Scientist: What is the target, and where does the binder sit on it?

Colleague: It is a two-component response regulator from Rhodobacterales, possibly just one domain of the protein. A 94-residue minibinder lays its strands across a helical surface and the neighbouring loops. The structures and binding outcomes we discuss are computed predictions, not measurements.

Scientist: Here is the target sequence: MKILFVDNEEDIVSLVEIALEIEDDIDLTTATSGTVGFELIDATEFDGFVFDLMMPEPDGRAMLGRVRGSALNRDKPVIMCTAKAEASAADDLRRAGATAVIAKPFDPLSFATTIRQLIKAA

And here is the starting binder: MSAEEIREKIIRAIDDLIREIAGKDGGFEVGRKGDSIRYWVALTDEEKKKIVERLKEEFPDFKVTPMIGPPQLVIVMRNKKNPGVKLTALISEQ

Computed backbone of the complex, before any changes:
């Protein structure tokens, strides 16, 4: 399964990379900016997306919108990450087209299982 | 010293510190790109903190970013002047 992960914090990207590195069924692509995220969304078909919500523009909500407007990717699962998962924020993101909302910090031991479950259930 | 040699030095330091501080050895694997290590060992919270502090002392040219969670420790080490020179360590029982 081909996944795009975008977070402007390089150390979080490194955590996700090591958490998924040994998973034979996950082909991970990463980026540290929404600008690179837009380029990847436009050019490449993915099986799912994971975006940090709070980053410099283009932010996570902008990338969610870009996926939903993409001919290649518009129907693909999008998981949003937030430092604090509040119920009202999660509802707003789902109305904007997010498949799921998960909290940071990630548990690197369970991250792959969580992502598989959310992407495959969609 | 090349980036590869620096990463090998950091990997050995992590292995040596785990043995010194926790009195244990586990298995570890180096990632395919040589910039990550997965180390299988259980550490107490105090042992995790001590390992991180020792790495900061031994590698002052590196930013050492710990992400401590039960039961695991993730350490991202990134050269302050050349951030492409990095190592990520995942230390956990499983």
């Amino acid at each position: 399964m081909k996944i795009l992960f975008v977070d402007n914090e390089e150390d979080i990207v490194s955590l996700v990379e090591i958490a998924l590195e040994i998973e034979d069924d996950i082909d991970l692509t990463t980026a540290t900016s929404g600008t690179v995220g837009f380029e990847l969304i436009d050019a490449t078909e993915f099986d799912g997306f994971v975006f940090d919500l709070m980053m410099p523009e283009p932010d996570g909500r902008a990338m969610l919108g870009r996926v939903r407007g993409s001919a290649l990717n518009r129907d693909k699962p999008v998981i949003m990450c937030t430092a604090k998962a509040e119920a009202s924020a999660a509802d707003d993101l789902r109305r904007a087209g997010a498949t799921a909302v998960i909290a940071k910090p990630f548990d690197p031991l369970s991250f792959a299982t969580t992502i598989r479950q959310l992407i495959k259930a969609a | 010293m090349s980036a590869e040699e620096i990463r090998e030095k950091i990997i050995r330091a992590i292995d040596d510190l785990i043995r010194e501080i926790a009195g244990k050895d586990g298995g570890f694997e180096v990632g395919r790109k040589g910039d990550s290590i997965r180390y299988w060992v259980a550490l107490t919270d105090e042992e995790k903190k001590k390992i991180v502090e020792r790495l900061k002392e031994e590698f002052p040219d590196f930013k050492v970013t710990p992400m401590i969670g039960p039961p695991q420790l993730v350490i991202v080490m990134r050269n302050k002047k050349n951030p492409g020179v990095k190592l990520t360590a995942l230390i956990s029982e499983q």

The first substitution is Ser36Glu, on binder strand 2. The serine rests against target Ile18 and hydrogen-bonds to Glu21. What happens?

Colleague: The design is far less likely to bind, by the model, and has no reliable placement on the target. Glutamate probably replaces a hydrogen bond with repulsion between two negative charges.

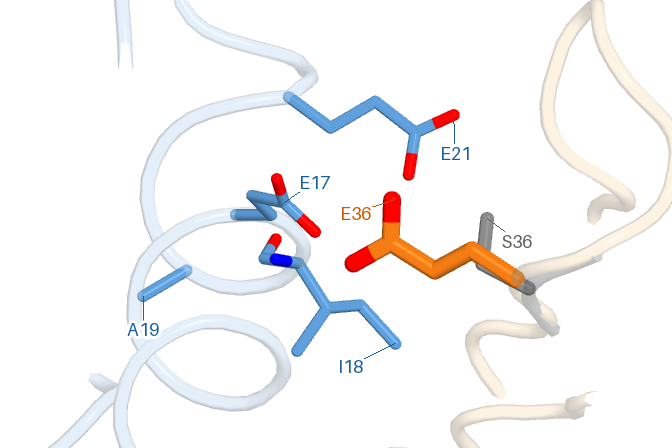
Ser36Glu laid onto the parent's pose near target Glu17, Ile18 and Glu21, with the old side chain gray, the new one orange and target residues blue. Only one of the repeated predictions is pictured each time, with dashes for its possible hydrogen bonds; the discussion ignores those that don't recur across predictions.

Scientist: What about Ser92Phe, on strand 5, where the serine touches target Leu109?

Colleague: That is predicted to diminish binding sharply. No convincing complex forms, perhaps because a rigid aromatic ring cannot fit there.

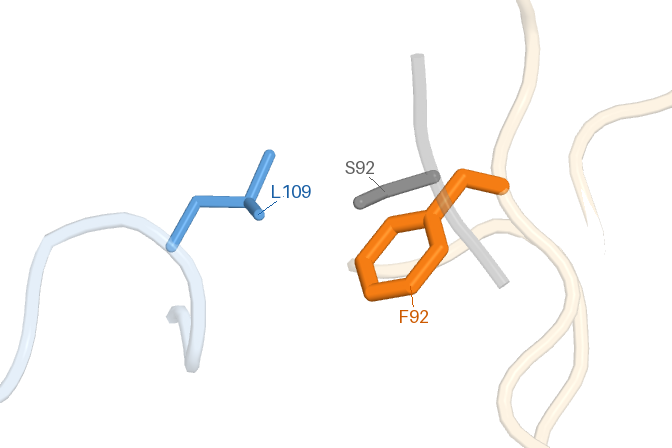
Ser92Phe beside target Leu109.

Scientist: And Gly31Ala/Arg38Lys? Gly31, in a binder loop, grazes target Glu21, while Arg38 on strand 2 grazes target Leu109.

Colleague: The modelled interface deteriorates severely, leaving the binder's position uncertain. Such faint contacts don't explain it. The loop might need glycine's backbone freedom, but this pair alone cannot assign blame.

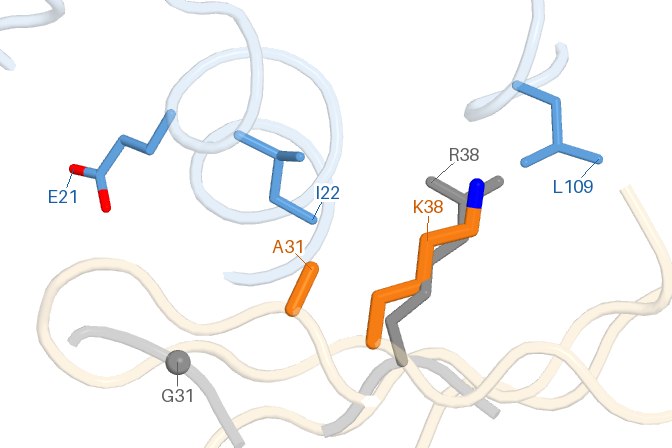
Gly31Ala/Arg38Lys with target Glu21, Ile22 and Leu109.

Scientist: Val76Met/Arg78Asn changes strand 4. Val76 lies against target Asp11 and Ser14. Arg78 forms salt bridges with target Glu10 and Asp11, and hydrogen-bonds to Ser14 and the Glu10 backbone.

Colleague: Binding becomes much less likely, by the model, with no dependable arrangement of the chains. Asparagine lacks arginine's charge and reach, and methionine may crowd the helix. Either could be responsible.

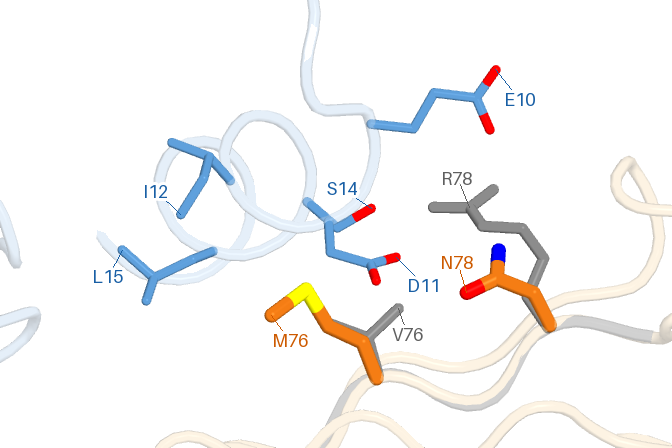
Val76Met/Arg78Asn laid onto the parent's pose near target Glu10, Asp11 and Ser14.

Scientist: How does Met67Phe fare? That methionine, on strand 3, contacts target Leu15.

Colleague: The modelled interface improves, and this design becomes the parent. Phe67 touches target Asp11 and Ile12 as well as Leu15, so the broad ring probably covers the helix better. Elsewhere, binder Lys63 gains a salt bridge to Asp11, while binder Lys86 loses its bridge to target Glu17 and binder Thr88 leaves target Ser14.

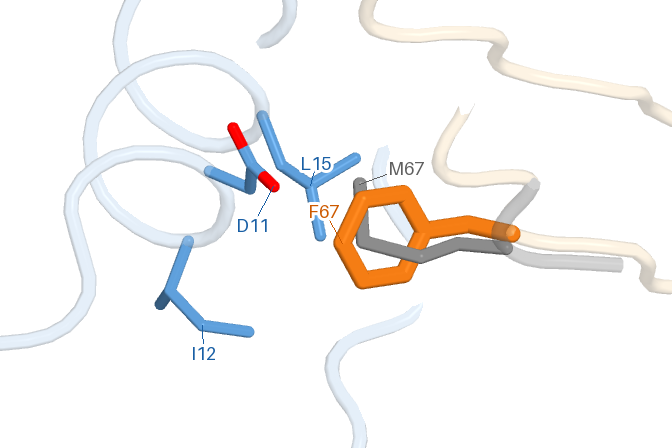
Met67Phe with target Asp11, Ile12 and Leu15.

Scientist: Take Ile37Trp/Lys63Arg. Ile37 on strand 2 only brushes target Ile18, and Lys63 on strand 3 has that bridge to Asp11.

Colleague: The pair is predicted to diminish binding greatly, and the binder finds no clear seat. Arginine keeps the positive charge, so tryptophan's bulk is a plausible cause, though the effects aren't separated.

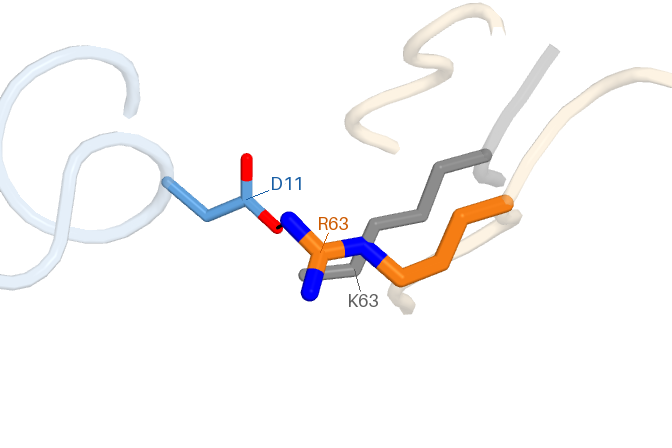
Lys63Arg beside target Asp11.

Scientist: What does Phe67Tyr do to the ring lying on target Asp11, Ile12 and Leu15?

Colleague: It makes binding far less likely, by the model, and no trustworthy complex emerges. Tyrosine adds only a hydroxyl. Since methionine and phenylalanine both fit, I suspect this spot has no room or partner for a polar tip.

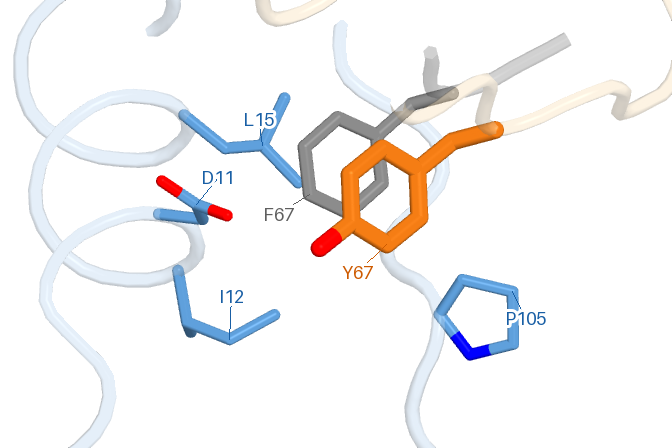
Phe67Tyr with target Asp11, Ile12, Leu15 and Pro105.

Scientist: Suppose the serine against target Leu109 changes by Ser92Met.

Colleague: Predicted binding is about the same, so the parent stays. Met92 makes no lasting contact, while binder Arg38 gains a hydrogen bond to the target's Ile18 backbone and touches Ile22. A flexible chain may turn aside where phenylalanine could not.

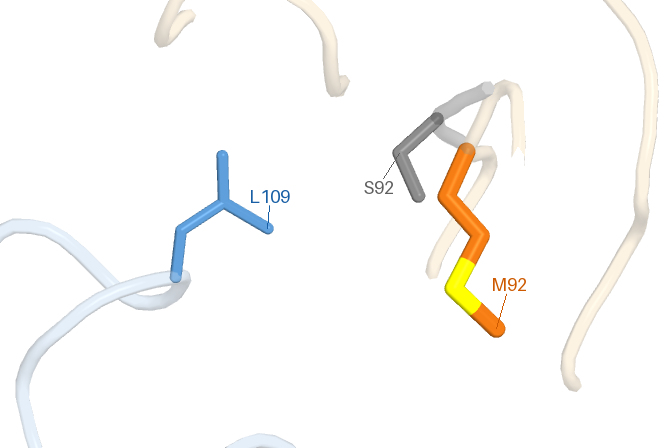
Ser92Met beside target Leu109.

Scientist: Gly69 on strand 3 has no consistent contact with the target. What comes of Gly69Phe?

Colleague: It is predicted to boost binding greatly, and it is carried forward. The ring meets target Leu15 and the loop residues Pro105, Phe106, Asp107 and Pro108, probably filling a largely nonpolar space that glycine leaves empty. Binder Arg38 also engages target Ile18 and Ile22, and binder Lys86 regains target Glu17. Binder Pro71 and Gln72 lose contact with target Leu109 and Pro108, respectively.

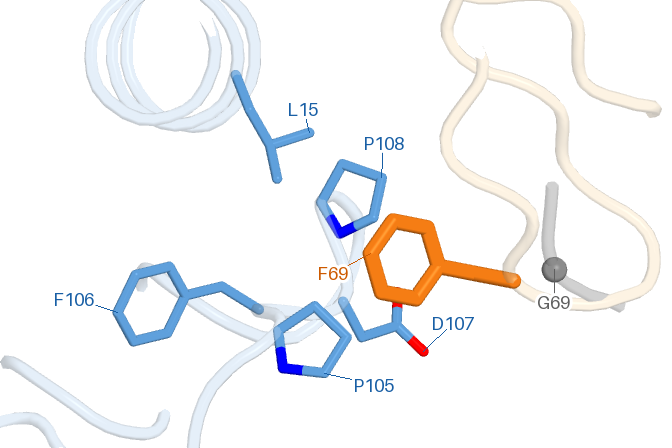
Gly69Phe with target Leu15 and Pro105 through Pro108.

Scientist: Then consider Pro71Glu/Gln72Ser. Pro71, in a loop, now makes no regular contact, and Gln72 on strand 4 leans on target Leu109.

Colleague: This design is more likely to bind, by the model, and both substitutions join the parent. Glu71 skims Leu109, and Ser72 sits against it. Binder Thr88 and Ser92 pick up target Ser14 and Leu109, respectively, though the Lys86 bridge goes. A smaller side chain or a freer loop may let the sheet settle, but neither substitution can take sole credit.

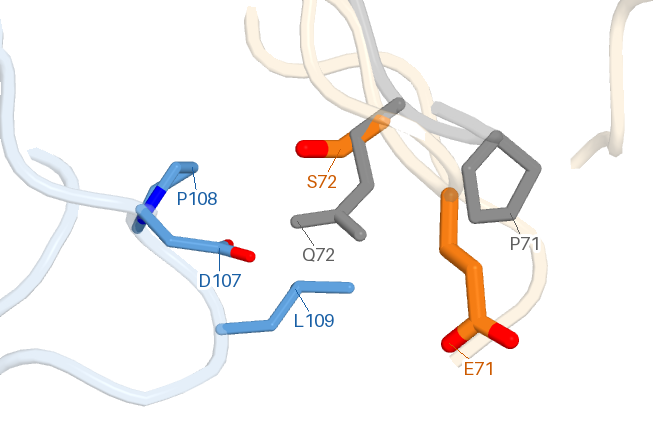
Pro71Glu/Gln72Ser with target Asp107, Pro108 and Leu109.

Scientist: Glu71Val/Ser92Ile alters two neighbours of target Leu109, the first just reaching it and the second resting on it. What is the effect?

Colleague: The modelled interface holds roughly level, and the parent is kept. Both new residues meet Leu109 much as the old ones do, while binder Phe69 loses target Leu15 and binder Thr88 loses target Ser14. Extra hydrophobic surface here seems to bring no net benefit.

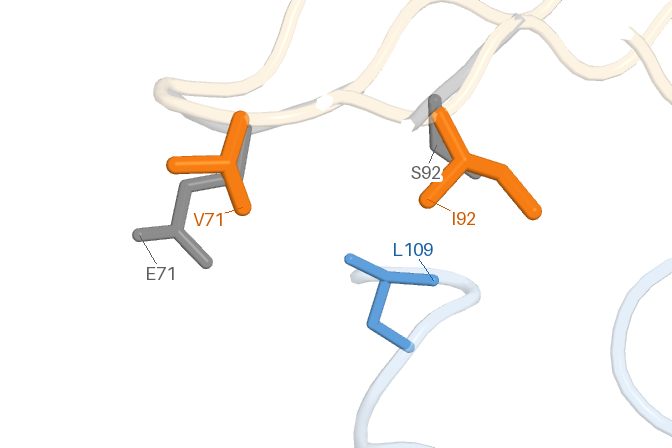
Glu71Val/Ser92Ile around target Leu109.

Scientist: And Arg38Lys alone? In this parent, the arginine lightly touches target Ile22.

Colleague: Predicted binding hardly moves, and the parent stands. Lys38 has no persistent contact, so that touch appears dispensable. This points toward Gly31Ala as the trouble in the earlier pair, although the parent differs.

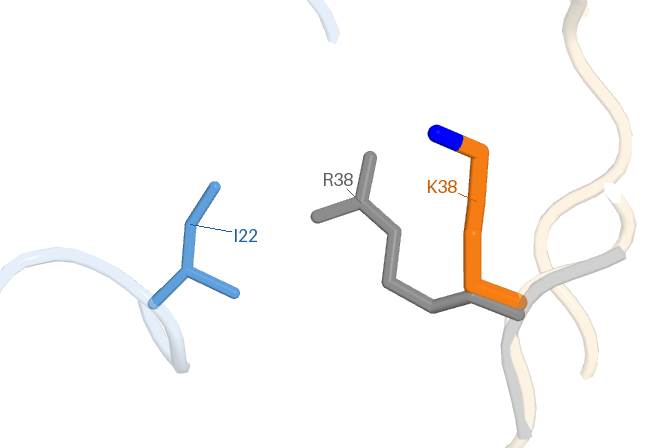
Arg38Lys near target Ile22.

Scientist: What follows from Ser72Met, where the serine sits against target Leu109?

Colleague: The modelled interface deteriorates markedly. Met72 reaches both Pro108 and Leu109 on the target, but binder Val74 and Leu90 lose Pro108, and binder Thr88 loses target Ser14. The longer chain may prop the sheet away, which fits the improvement when glutamine gives way to serine alongside Pro71Glu.

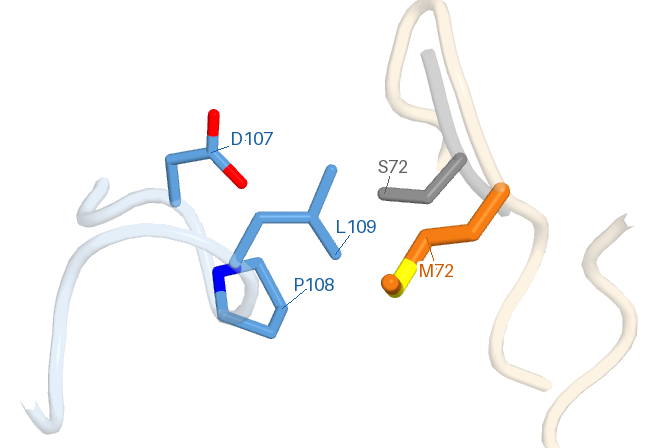
Ser72Met with target Asp107, Pro108 and Leu109.

Scientist: Thr88 on strand 5 lies against target Ser14 and Ile18. How about Thr88Gln?

Colleague: It is predicted to diminish binding. Yet Gln88 keeps both contacts and adds hydrogen bonds to target Ser14 and Glu17, and binder Lys86 bridges to Glu17 again. The contacts don't explain the loss. Possibly threonine's branched shape supports the strand better, and exposed hydrogen bonds gain little over bonds to water.

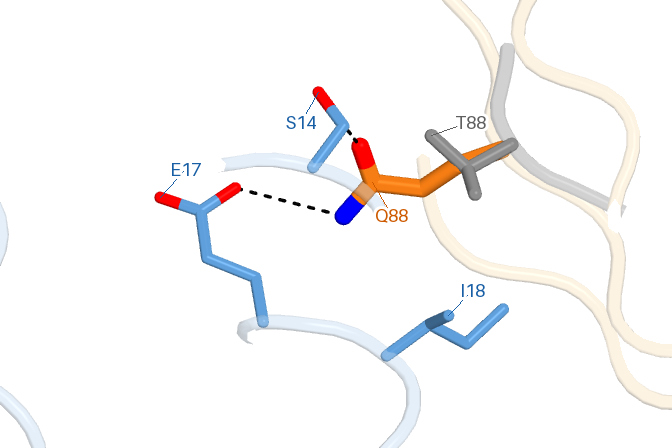
Thr88Gln with target Ser14, Glu17 and Ile18.

Scientist: Phe69 spans target Leu15 and the loop from Pro105 to Pro108. How does Phe69Tyr compare?

Colleague: It is less likely to bind, by the model. Tyr69 keeps the loop contacts and hydrogen-bonds to the backbone of target Phe106, but lets go of Leu15. Accommodating the hydroxyl may draw the ring off the helix.

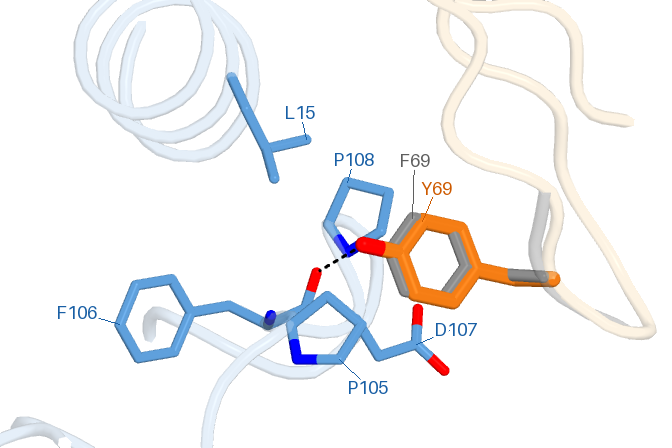
Phe69Tyr with target Leu15 and Pro105 through Pro108.

Scientist: Glu71Lys reverses the charge of the loop residue that skims target Leu109. Does it matter?

Colleague: The modelled interface is essentially unchanged, so the parent keeps glutamate. Lysine makes the same glancing contact, suggesting that charge matters little here.

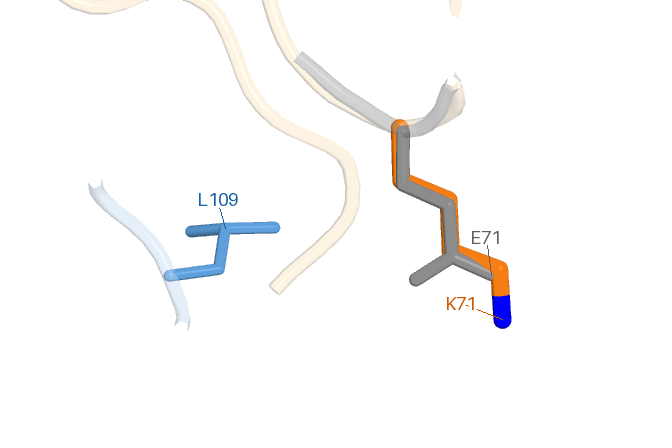
Glu71Lys near target Leu109.

Scientist: In Lys63His/Leu90Tyr, the old lysine pairs with target Asp11, and the old leucine, on strand 5, touches target Ile18 and Pro108. What is the result?

Colleague: Together they are predicted to diminish binding. His63 makes no stable contact. Tyr90 retains leucine's partners, but binder Val74 loses target Pro108 and binder Ser92 loses target Leu109. The missing salt bridge, crowding by the ring, or both could account for it.

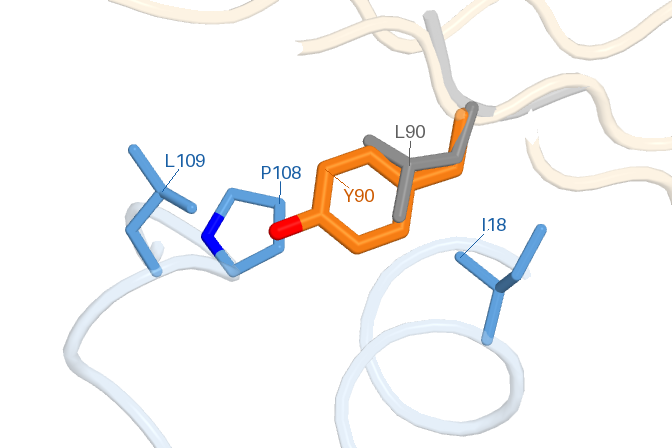
Leu90Tyr with target Ile18, Pro108 and Leu109.

Scientist: And Phe69Tyr/Val76His? The phenylalanine links target Leu15 with the Pro105 to Pro108 loop, and the valine rests on target Asp11 and Ser14.

Colleague: The modelled interface deteriorates badly, and the binder shifts. Tyr69 loses Leu15 and Pro105, and His76 touches only Asp11. Binder Lys63 and Thr65 lose their polar bonds to Asp11, as does binder Ser36 to target Glu21. New salt bridges from binder Arg32 and Lys33 to target Glu21 and Glu17 don't compensate. Since Phe69Tyr alone costs less, histidine probably adds harm by fitting poorly against the helix.

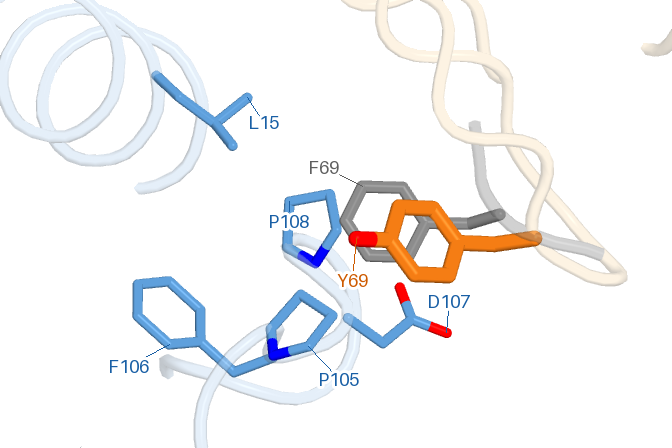
Phe69Tyr near target Leu15, Pro105, Phe106, Asp107 and Pro108.

Scientist: Which design comes out best overall?

Colleague: The one carrying Met67Phe/Gly69Phe/Pro71Glu/Gln72Ser. By the model, it is far more likely to bind than the start, and its interface is predicted with confidence.

Its sequence is: MSAEEIREKIIRAIDDLIREIAGKDGGFEVGRKGDSIRYWVALTDEEKKKIVERLKEEFPDFKVTPFIFPESLVIVMRNKKNPGVKLTALISEQ

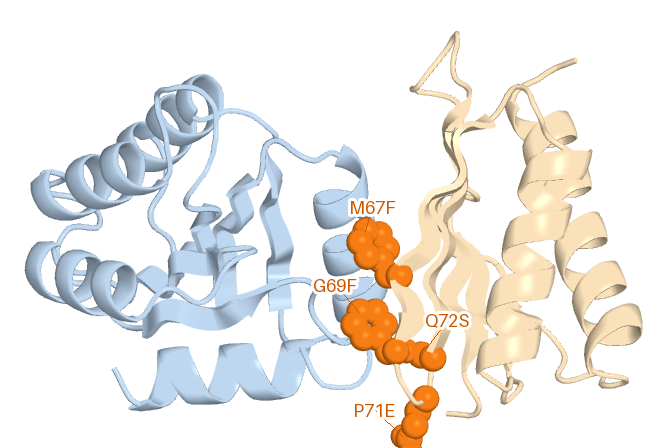
The whole final complex, with the target pale blue, the binder pale orange and side chains that differ from the start as orange spheres.

Scientist: So what does this target want from a binder?

Colleague: The predictions favor a nonpolar centre with polar anchors around it. Binder Phe67 covers target Ile12 and Leu15, and binder Phe69 joins Leu15 to the Pro105 to Pro108 loop. Binder Val74 and Leu90 meet target Pro108, while the binder's compact Val76 and Thr88 lie along the helix. The target's acidic Glu10 and Asp11 suit a positive Arg78 on the binder, whose Lys63 and Thr65 also hold Asp11. Small binder serines suit position 36, bonding to target Glu21, and position 72, beside target Leu109.

They disfavor tyrosine at binder position 67 or 69, glutamate at 36, methionine at 72, glutamine at 88 and phenylalanine at 92. Paired substitutions also suggest caution at 31, 37, 63, 76, 78 and 90. Position 71 is permissive, and 92 accepts methionine or isoleucine without evident gain. Above all, the predictions favor plain aromatic rings on the target's nonpolar patch, with neighbours small enough to leave the sheet and its polar anchors in place.